# Shaping a minibinder against a head-tail connector protein

Target, the head-tail connector protein from Comamonadaceae: MITSLDLARRYCRASTSDDVLLTLLVEAAEGLAEKFLNRKVFADQVALDAALADGTAGDSPMVANAQFRAAVLEMVSDRYDKRGDQPTPAAMTRAERILWTDRVGLGV

Starting design, a 66-residue minibinder: MSARDYEILQRIASRVARVIVARGGDSPEGREQLREAVELITLFLGFDYDDVEDAIERAIEALRRS

Modelled complex:
Amino acid sequence: MITSLDLARRYCRASTSDDVLLTLLVEAAEGLAEKFLNRKVFADQVALDAALADGTAGDSPMVANAQFRAAVLEMVSDRYDKRGDQPTPAAMTRAERILWTDRVGLGV
Amino acid sequence: MSARDYEILQRIASRVARVIVARGGDSPEGREQLREAVELITLFLGFDYDDVEDAIERAIEALRRS
């Protein structure tokens, strides 16, 4: 998990009773962000270096930055506020705009 | 499902499984959270419901075998 659970809880103004739900939402949002970026994202340089040594880093690995975490929190907050409903298009669009410049492999 | 999609699913399933096992996955709250996890991942990432459920349950089983 790259985005801090404590940060997600504060961002959503949630209690610790929602920690399993928030963990799920963060992990799903991080997976969606990695899919959009077309690259594996690592919590820090130590994790990236270990994956490189292990041969599991993929083609275009990156260390998570503030933009990655902001996009994740945008998606998590939207889902947390609207549990049981579809994600709002506006929240997905904002997350994608945040991530766009780090995206790879789209034909240029 | 592409190989990249499968890898992402396995990473998510492993994380969710650790949380469920830590909170006692046999409780009513643990079962509710598993169901929510499967539904949200299916909706959020567009993965097949059965693949998501299988991945999470296999990850839980693997942790319990340790």

The site covers a helical stretch of the target from V20 to K35, helical M75 and R79, and loop residues N38, K40 and G84 to P87. Binder helix 1 meets mainly the charged residues, while helix 2 faces a largely nonpolar patch.

Every structure and binding outcome here is computed rather than measured. Each round makes two substitutions in the template, the best binder so far, so neither can be judged alone.

## Helix 2 and its neighbors

Problem: What do E36F and F44L do to binding?

Solution: They weaken predicted binding. Binder E36 has no steady partner, but F44 lies against target A28, A29, L32, M75 and R79. Leucine may cover that patch poorly, though the variant gives no reliable pose to check.

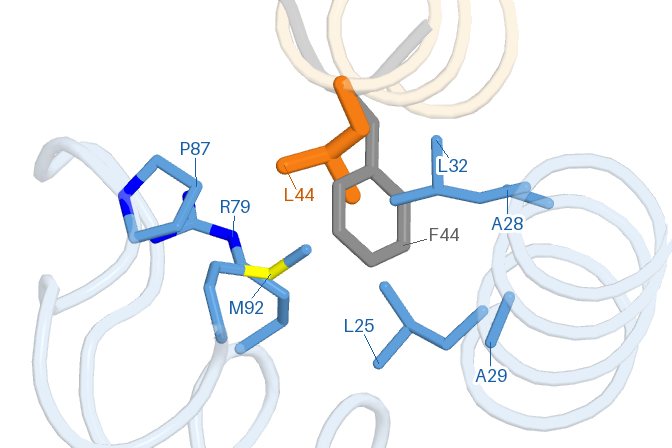
F44L overlaid on the template pose near target A28, L32 and R79, with the old side chain gray, the new orange and target residues blue. Only one of the repeated predictions is pictured each time, with dashes for its possible hydrogen bonds; only those that persist from model to model count as bonds in the text.

Problem: In what direction, if any, would R11M and F44K move binding?

Solution: Downward, in the prediction, and the pose is uncertain. Methionine cannot keep R11's salt bridge to target E34. Lysine presumably brings positive charge into F44's greasy patch, close to target R79.

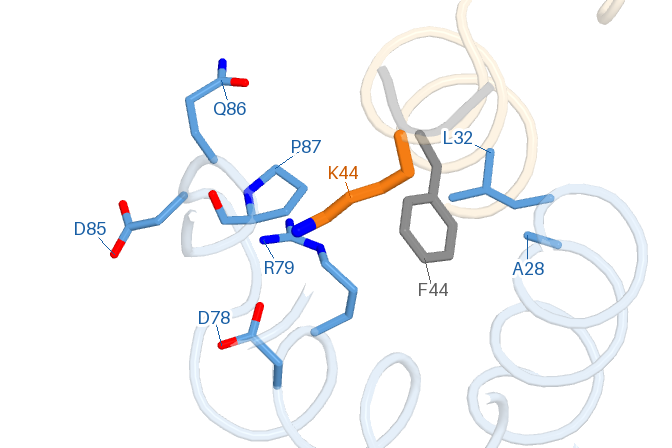
F44K overlaid on the template pose near target L32, D78 and R79.

Problem: Do I8Q and I41Y bring stronger binding than the template's?

Solution: No, predicted binding weakens, with no dependable placement. Binder I8 rests on target G31 and K35, and I41 on L24. Polar glutamine and bulky tyrosine may suit these close fits less well.

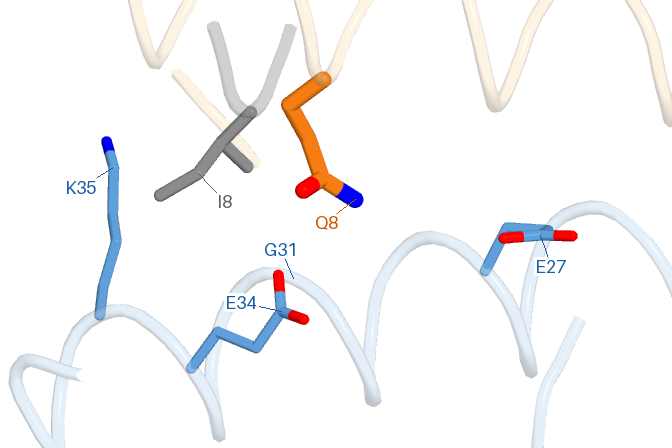
I8Q beside target G31, E34 and K35.

Problem: How do Q33V and L43Q affect binding?

Solution: They strengthen predicted binding and enter the template. Binder Q33 touches target V20, whereas nonpolar V33 also reaches L24. Q43 hydrogen-bonds to target R79, where leucine had no regular partner. These gains apparently outweigh F44's lost contact with target L32.

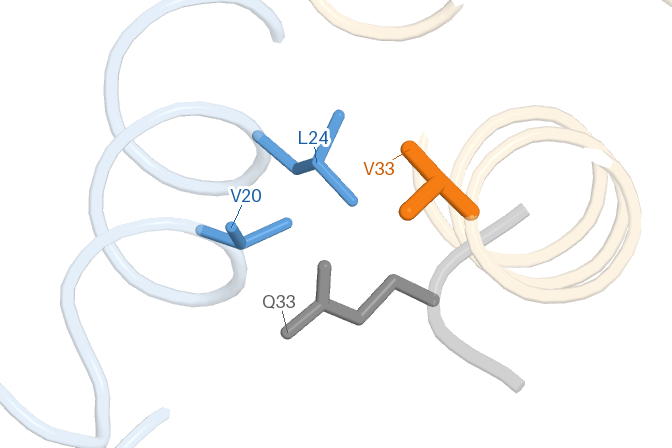
Q33V beside target V20 and L24.

## The charged edge and the surface beside it

Problem: Which way, if any, would I8T and R11E move binding?

Solution: Downward, as modelled, and the pose shifts. T8 keeps target K35 but loses G31, and E11 pairs with K35 instead of E34. Binder R15 picks up target E34, but D5 loses K35 and R4 loses N38. The rearranged charges seem a poor trade.

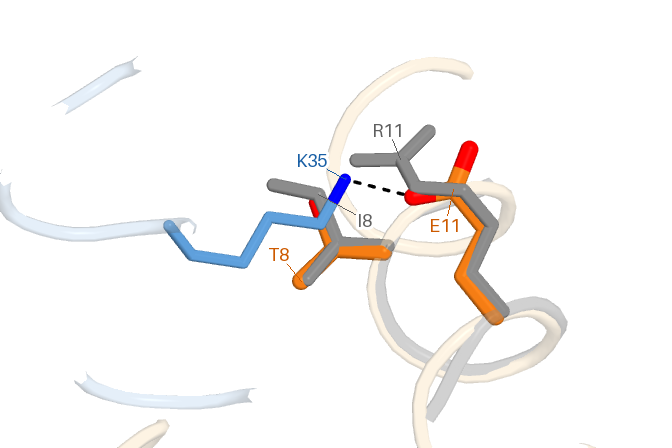
R11E and I8T near target K35, with the old binder laid onto the new pose.

Problem: Do R15A and V33I yield stronger binding?

Solution: No, predicted binding falls sharply, and the pose is unresolved. Alanine cannot preserve R15's packing and salt bridge with target E27. Isoleucine could also crowd V33's place against target V20 and L24.

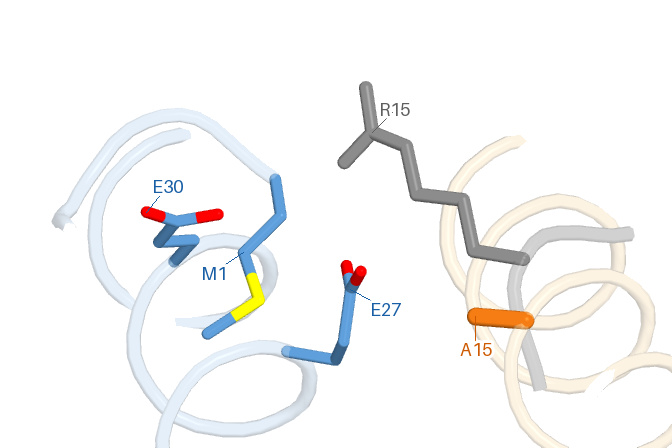
R15A near target E27 and E30.

Problem: What do D5T and Q43Y do to binding?

Solution: They greatly weaken predicted binding and leave the placement in doubt. Threonine lacks the charge for D5's salt bridge to target K35, and tyrosine probably cannot reproduce Q43's hydrogen bond to target R79.

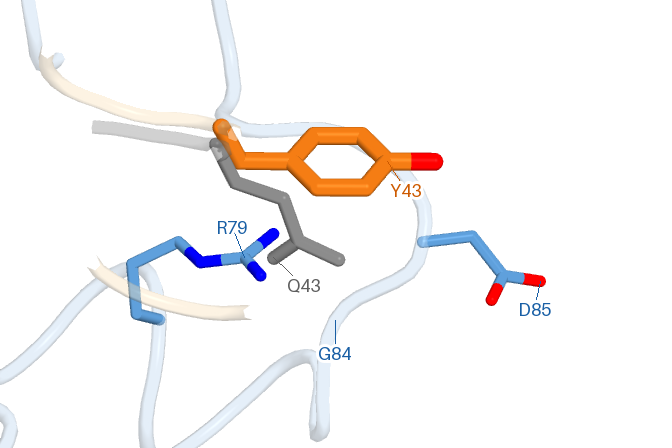
Q43Y overlaid on the template pose near target R79, G84 and D85.

Problem: In what direction, if any, would I8V and I41V move binding?

Solution: Neither; predicted binding stays about level, and the template stands. V8 keeps target K35 but loses G31, and V41 gives up a faint touch on A28. The pose shifts, and binder R4 and D5 lose their partners. Perhaps compensating, binder E7 pairs with target K35, and I12 reaches A28 and L32.

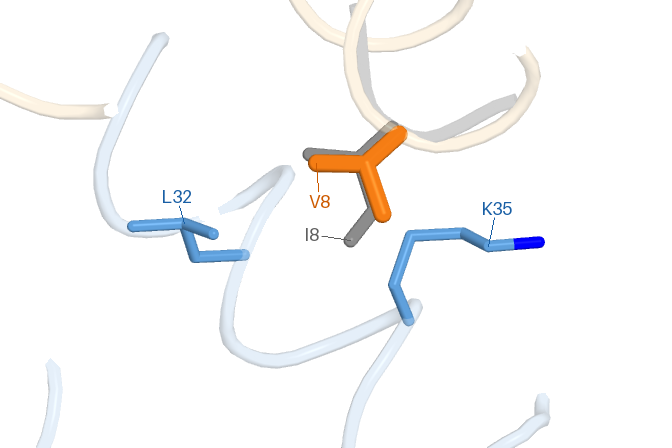
I8V near target L32 and K35, with the old binder laid onto the new pose.

Problem: Do R4S and I41R give stronger binding?

Solution: No, predicted binding is much weaker, without a trustworthy pose. Binder R4 hydrogen-bonds to and leans on target N38, likely beyond serine's reach. I41 only grazes target A28, but arginine may be hard to accommodate in that nonpolar neighborhood.

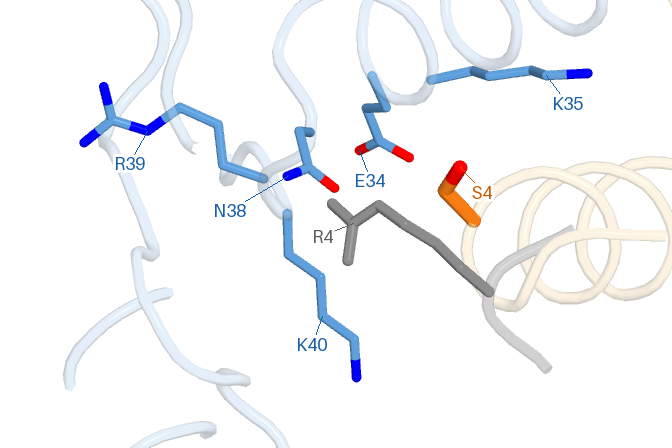
R4S overlaid on the template pose near target K35, N38 and K40.

Problem: How do E7D and L40A affect binding?

Solution: They weaken predicted binding greatly, and no clear pose emerges. Both shorten a side chain. Aspartate may miss E7's salt bridge to target K40, and alanine probably leaves a gap where L40 covers target L24 and L25.

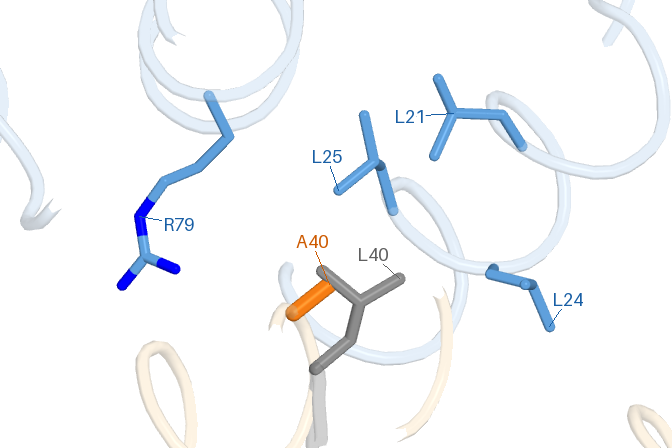
L40A near target L21, L24 and L25.

Problem: Which way, if any, would E7Q and R15H move binding?

Solution: Steeply downward in the model, with the placement unsettled. Glutamine and mostly neutral histidine probably forfeit the salt bridges from binder E7 to target K40 and from binder R15 to target E27.

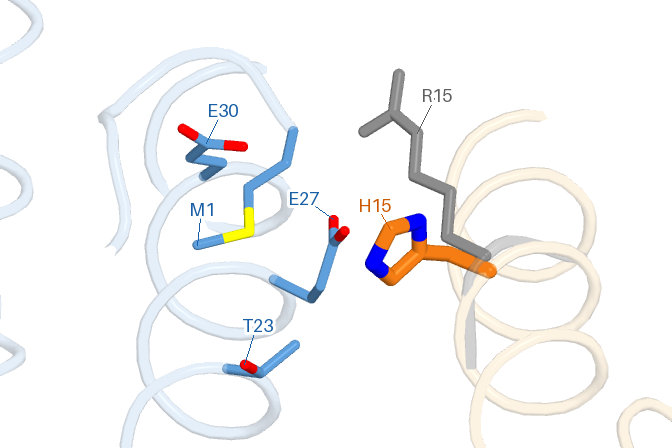
R15H overlaid on the template pose near target T23, E27 and E30.

## Along the target helix, from V20 to K35

Problem: Do L40I and L45F bring stronger binding?

Solution: Yes, predicted binding is far stronger, and both join the template. I40 retains leucine's contacts with target L24 and L25. Binder L45 touches only target L32, while F45 also spans G31 and K35, and F44 regains L32. Broader packing plausibly outweighs the losses, which include binder E7's salt bridge and I8's contact with target G31.

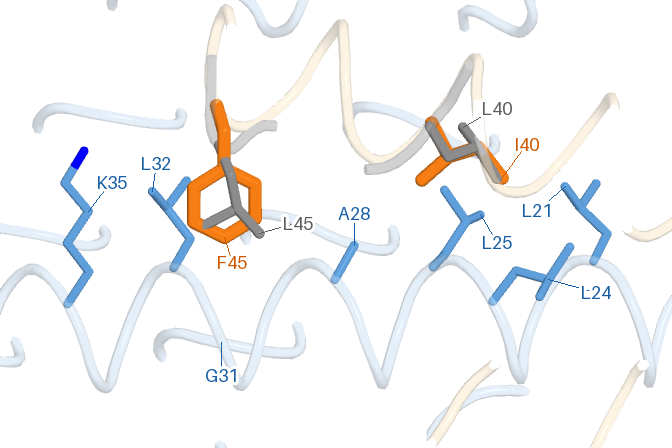
L40I and L45F beside target L24, L25, G31, L32 and K35.

Problem: What do R15K and R23A do to binding?

Solution: They strengthen predicted binding and are carried forward. K15 still lies against target E27 but drops the salt bridge R15 has by now formed with E34, and A23 lets go of target V20. The benefit may be indirect: binder E7 recovers target K40, V19 reaches L24, and F44 reaches P87.

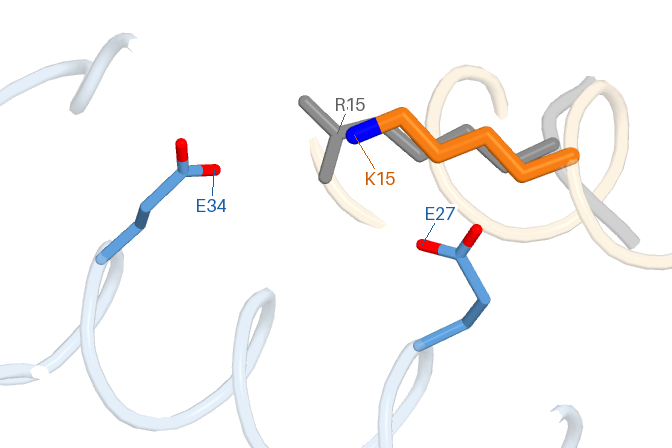
R15K near target E27 and E34.

Problem: In what direction, if any, would I12S and F45L move binding?

Solution: Predicted binding stays roughly put, so the template is unchanged. S12 only brushes target G31, where I12 sits snugly, and L45 keeps G31 and L32 but loses K35. Binder D5 loses its salt bridge and F44 loses target P87. New contacts from binder R11 to target E34 and the V41 backbone, and from binder I41 to target A28, may offset this.

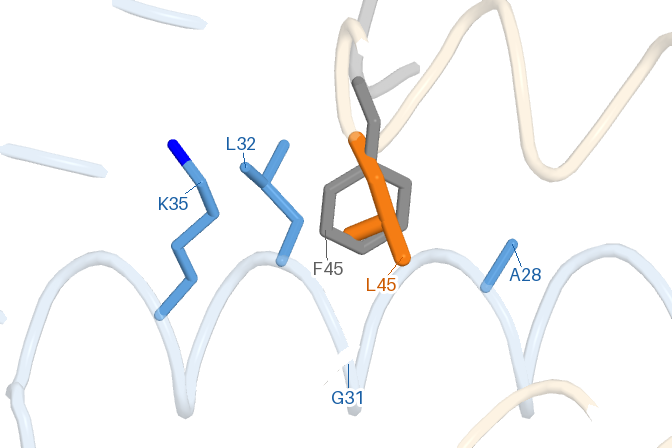
F45L beside target G31, L32 and K35.

Problem: Do A37S and F45R yield stronger binding?

Solution: No, predicted binding drops steeply, and the model finds no convincing pose. Serine adds polarity where binder A37 meets target L24. Arginine would put charge on F45's seat over target G31 and L32, possibly repelling K35.

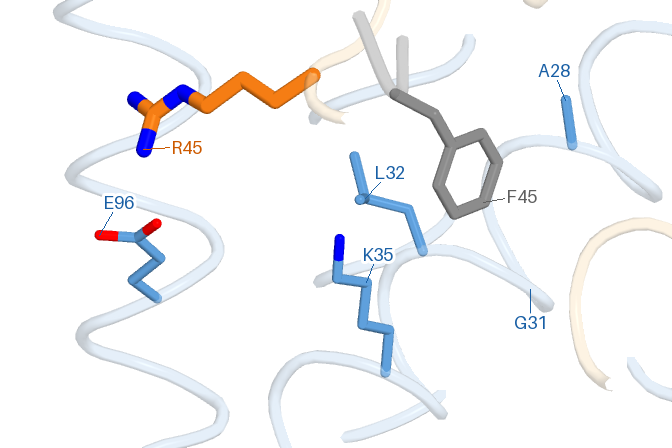
F45R overlaid on the template pose near target G31, L32 and K35.

Problem: What do I8W and F45H do to binding?

Solution: They weaken predicted binding. W8 spreads from target K35 to E34, N38 and R39. H45 keeps G31 and L32 and hydrogen-bonds to the target's A28 backbone, but loses K35. Binder K15 gains a salt bridge while D5 and E7 lose theirs. Those losses, or the more polar ring, may cost more than the added contacts return.

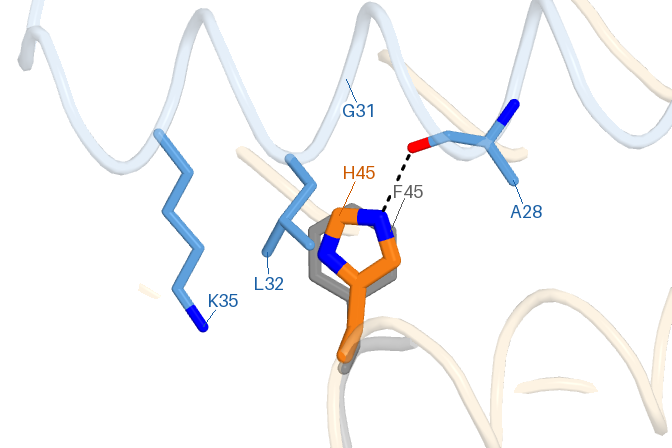
F45H beside target A28, G31, L32 and K35.

Problem: Which way, if any, would I12W and E36Q move binding?

Solution: Far downward, by prediction. W12 lies on target E27 and A28 rather than G31, and Q36, like E36, scarcely meets L24. Binder K15 gains a salt bridge to target E27, while R11 leaves K40 and V19 leaves L24. Tryptophan may be too bulky, but these contacts do not explain so large a drop.

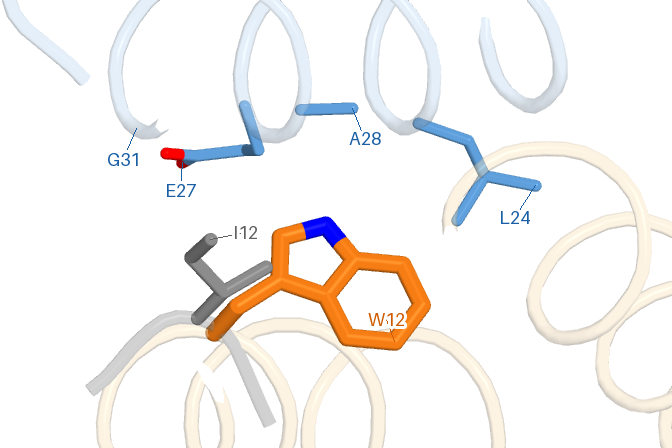
I12W near target E27, A28 and G31.

## What this target wants

The best design comes from round 13 and carries R15K, R23A, Q33V, L40I, L43Q and L45F. Its modelled interface is confident, and its predicted binding is far stronger than the starting design's.

Final design: MSARDYEILQRIASKVARVIVAAGGDSPEGREVLREAVEIITQFFGFDYDDVEDAIERAIEALRRS

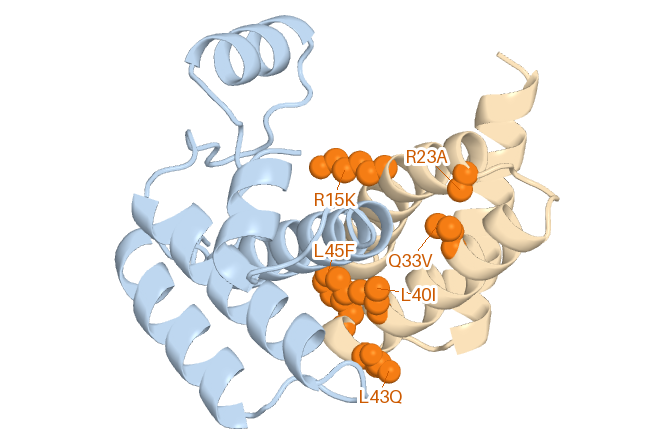
The final complex, with the target pale blue, the binder pale orange and the changed side chains as orange spheres.

The predictions favor a nonpolar core. Binder V16, V19, V33, A37 and I40 gather around target L24, while F44 fills the patch formed by A28, L32, M75, R79 and P87. Binder position 45 suits a large hydrophobe over target G31 and L32: phenylalanine is in the best design, though leucine holds level alongside I12S.

At the rim, they favor complementary polar groups: binder R4 with target N38, D5 with K35, E7 with K40, R11 with E34, and Q43 with R79. Binder position 15 suits a long basic side chain beside target E27, and position 8 a modest branched hydrophobe against K35.

With the caution that every substitution comes paired, the predictions argue against positive charge at binder positions 41, 44 and 45, alanine at 40, leucine at 44, tryptophan at 8 or 12, and stripping charges from the rim.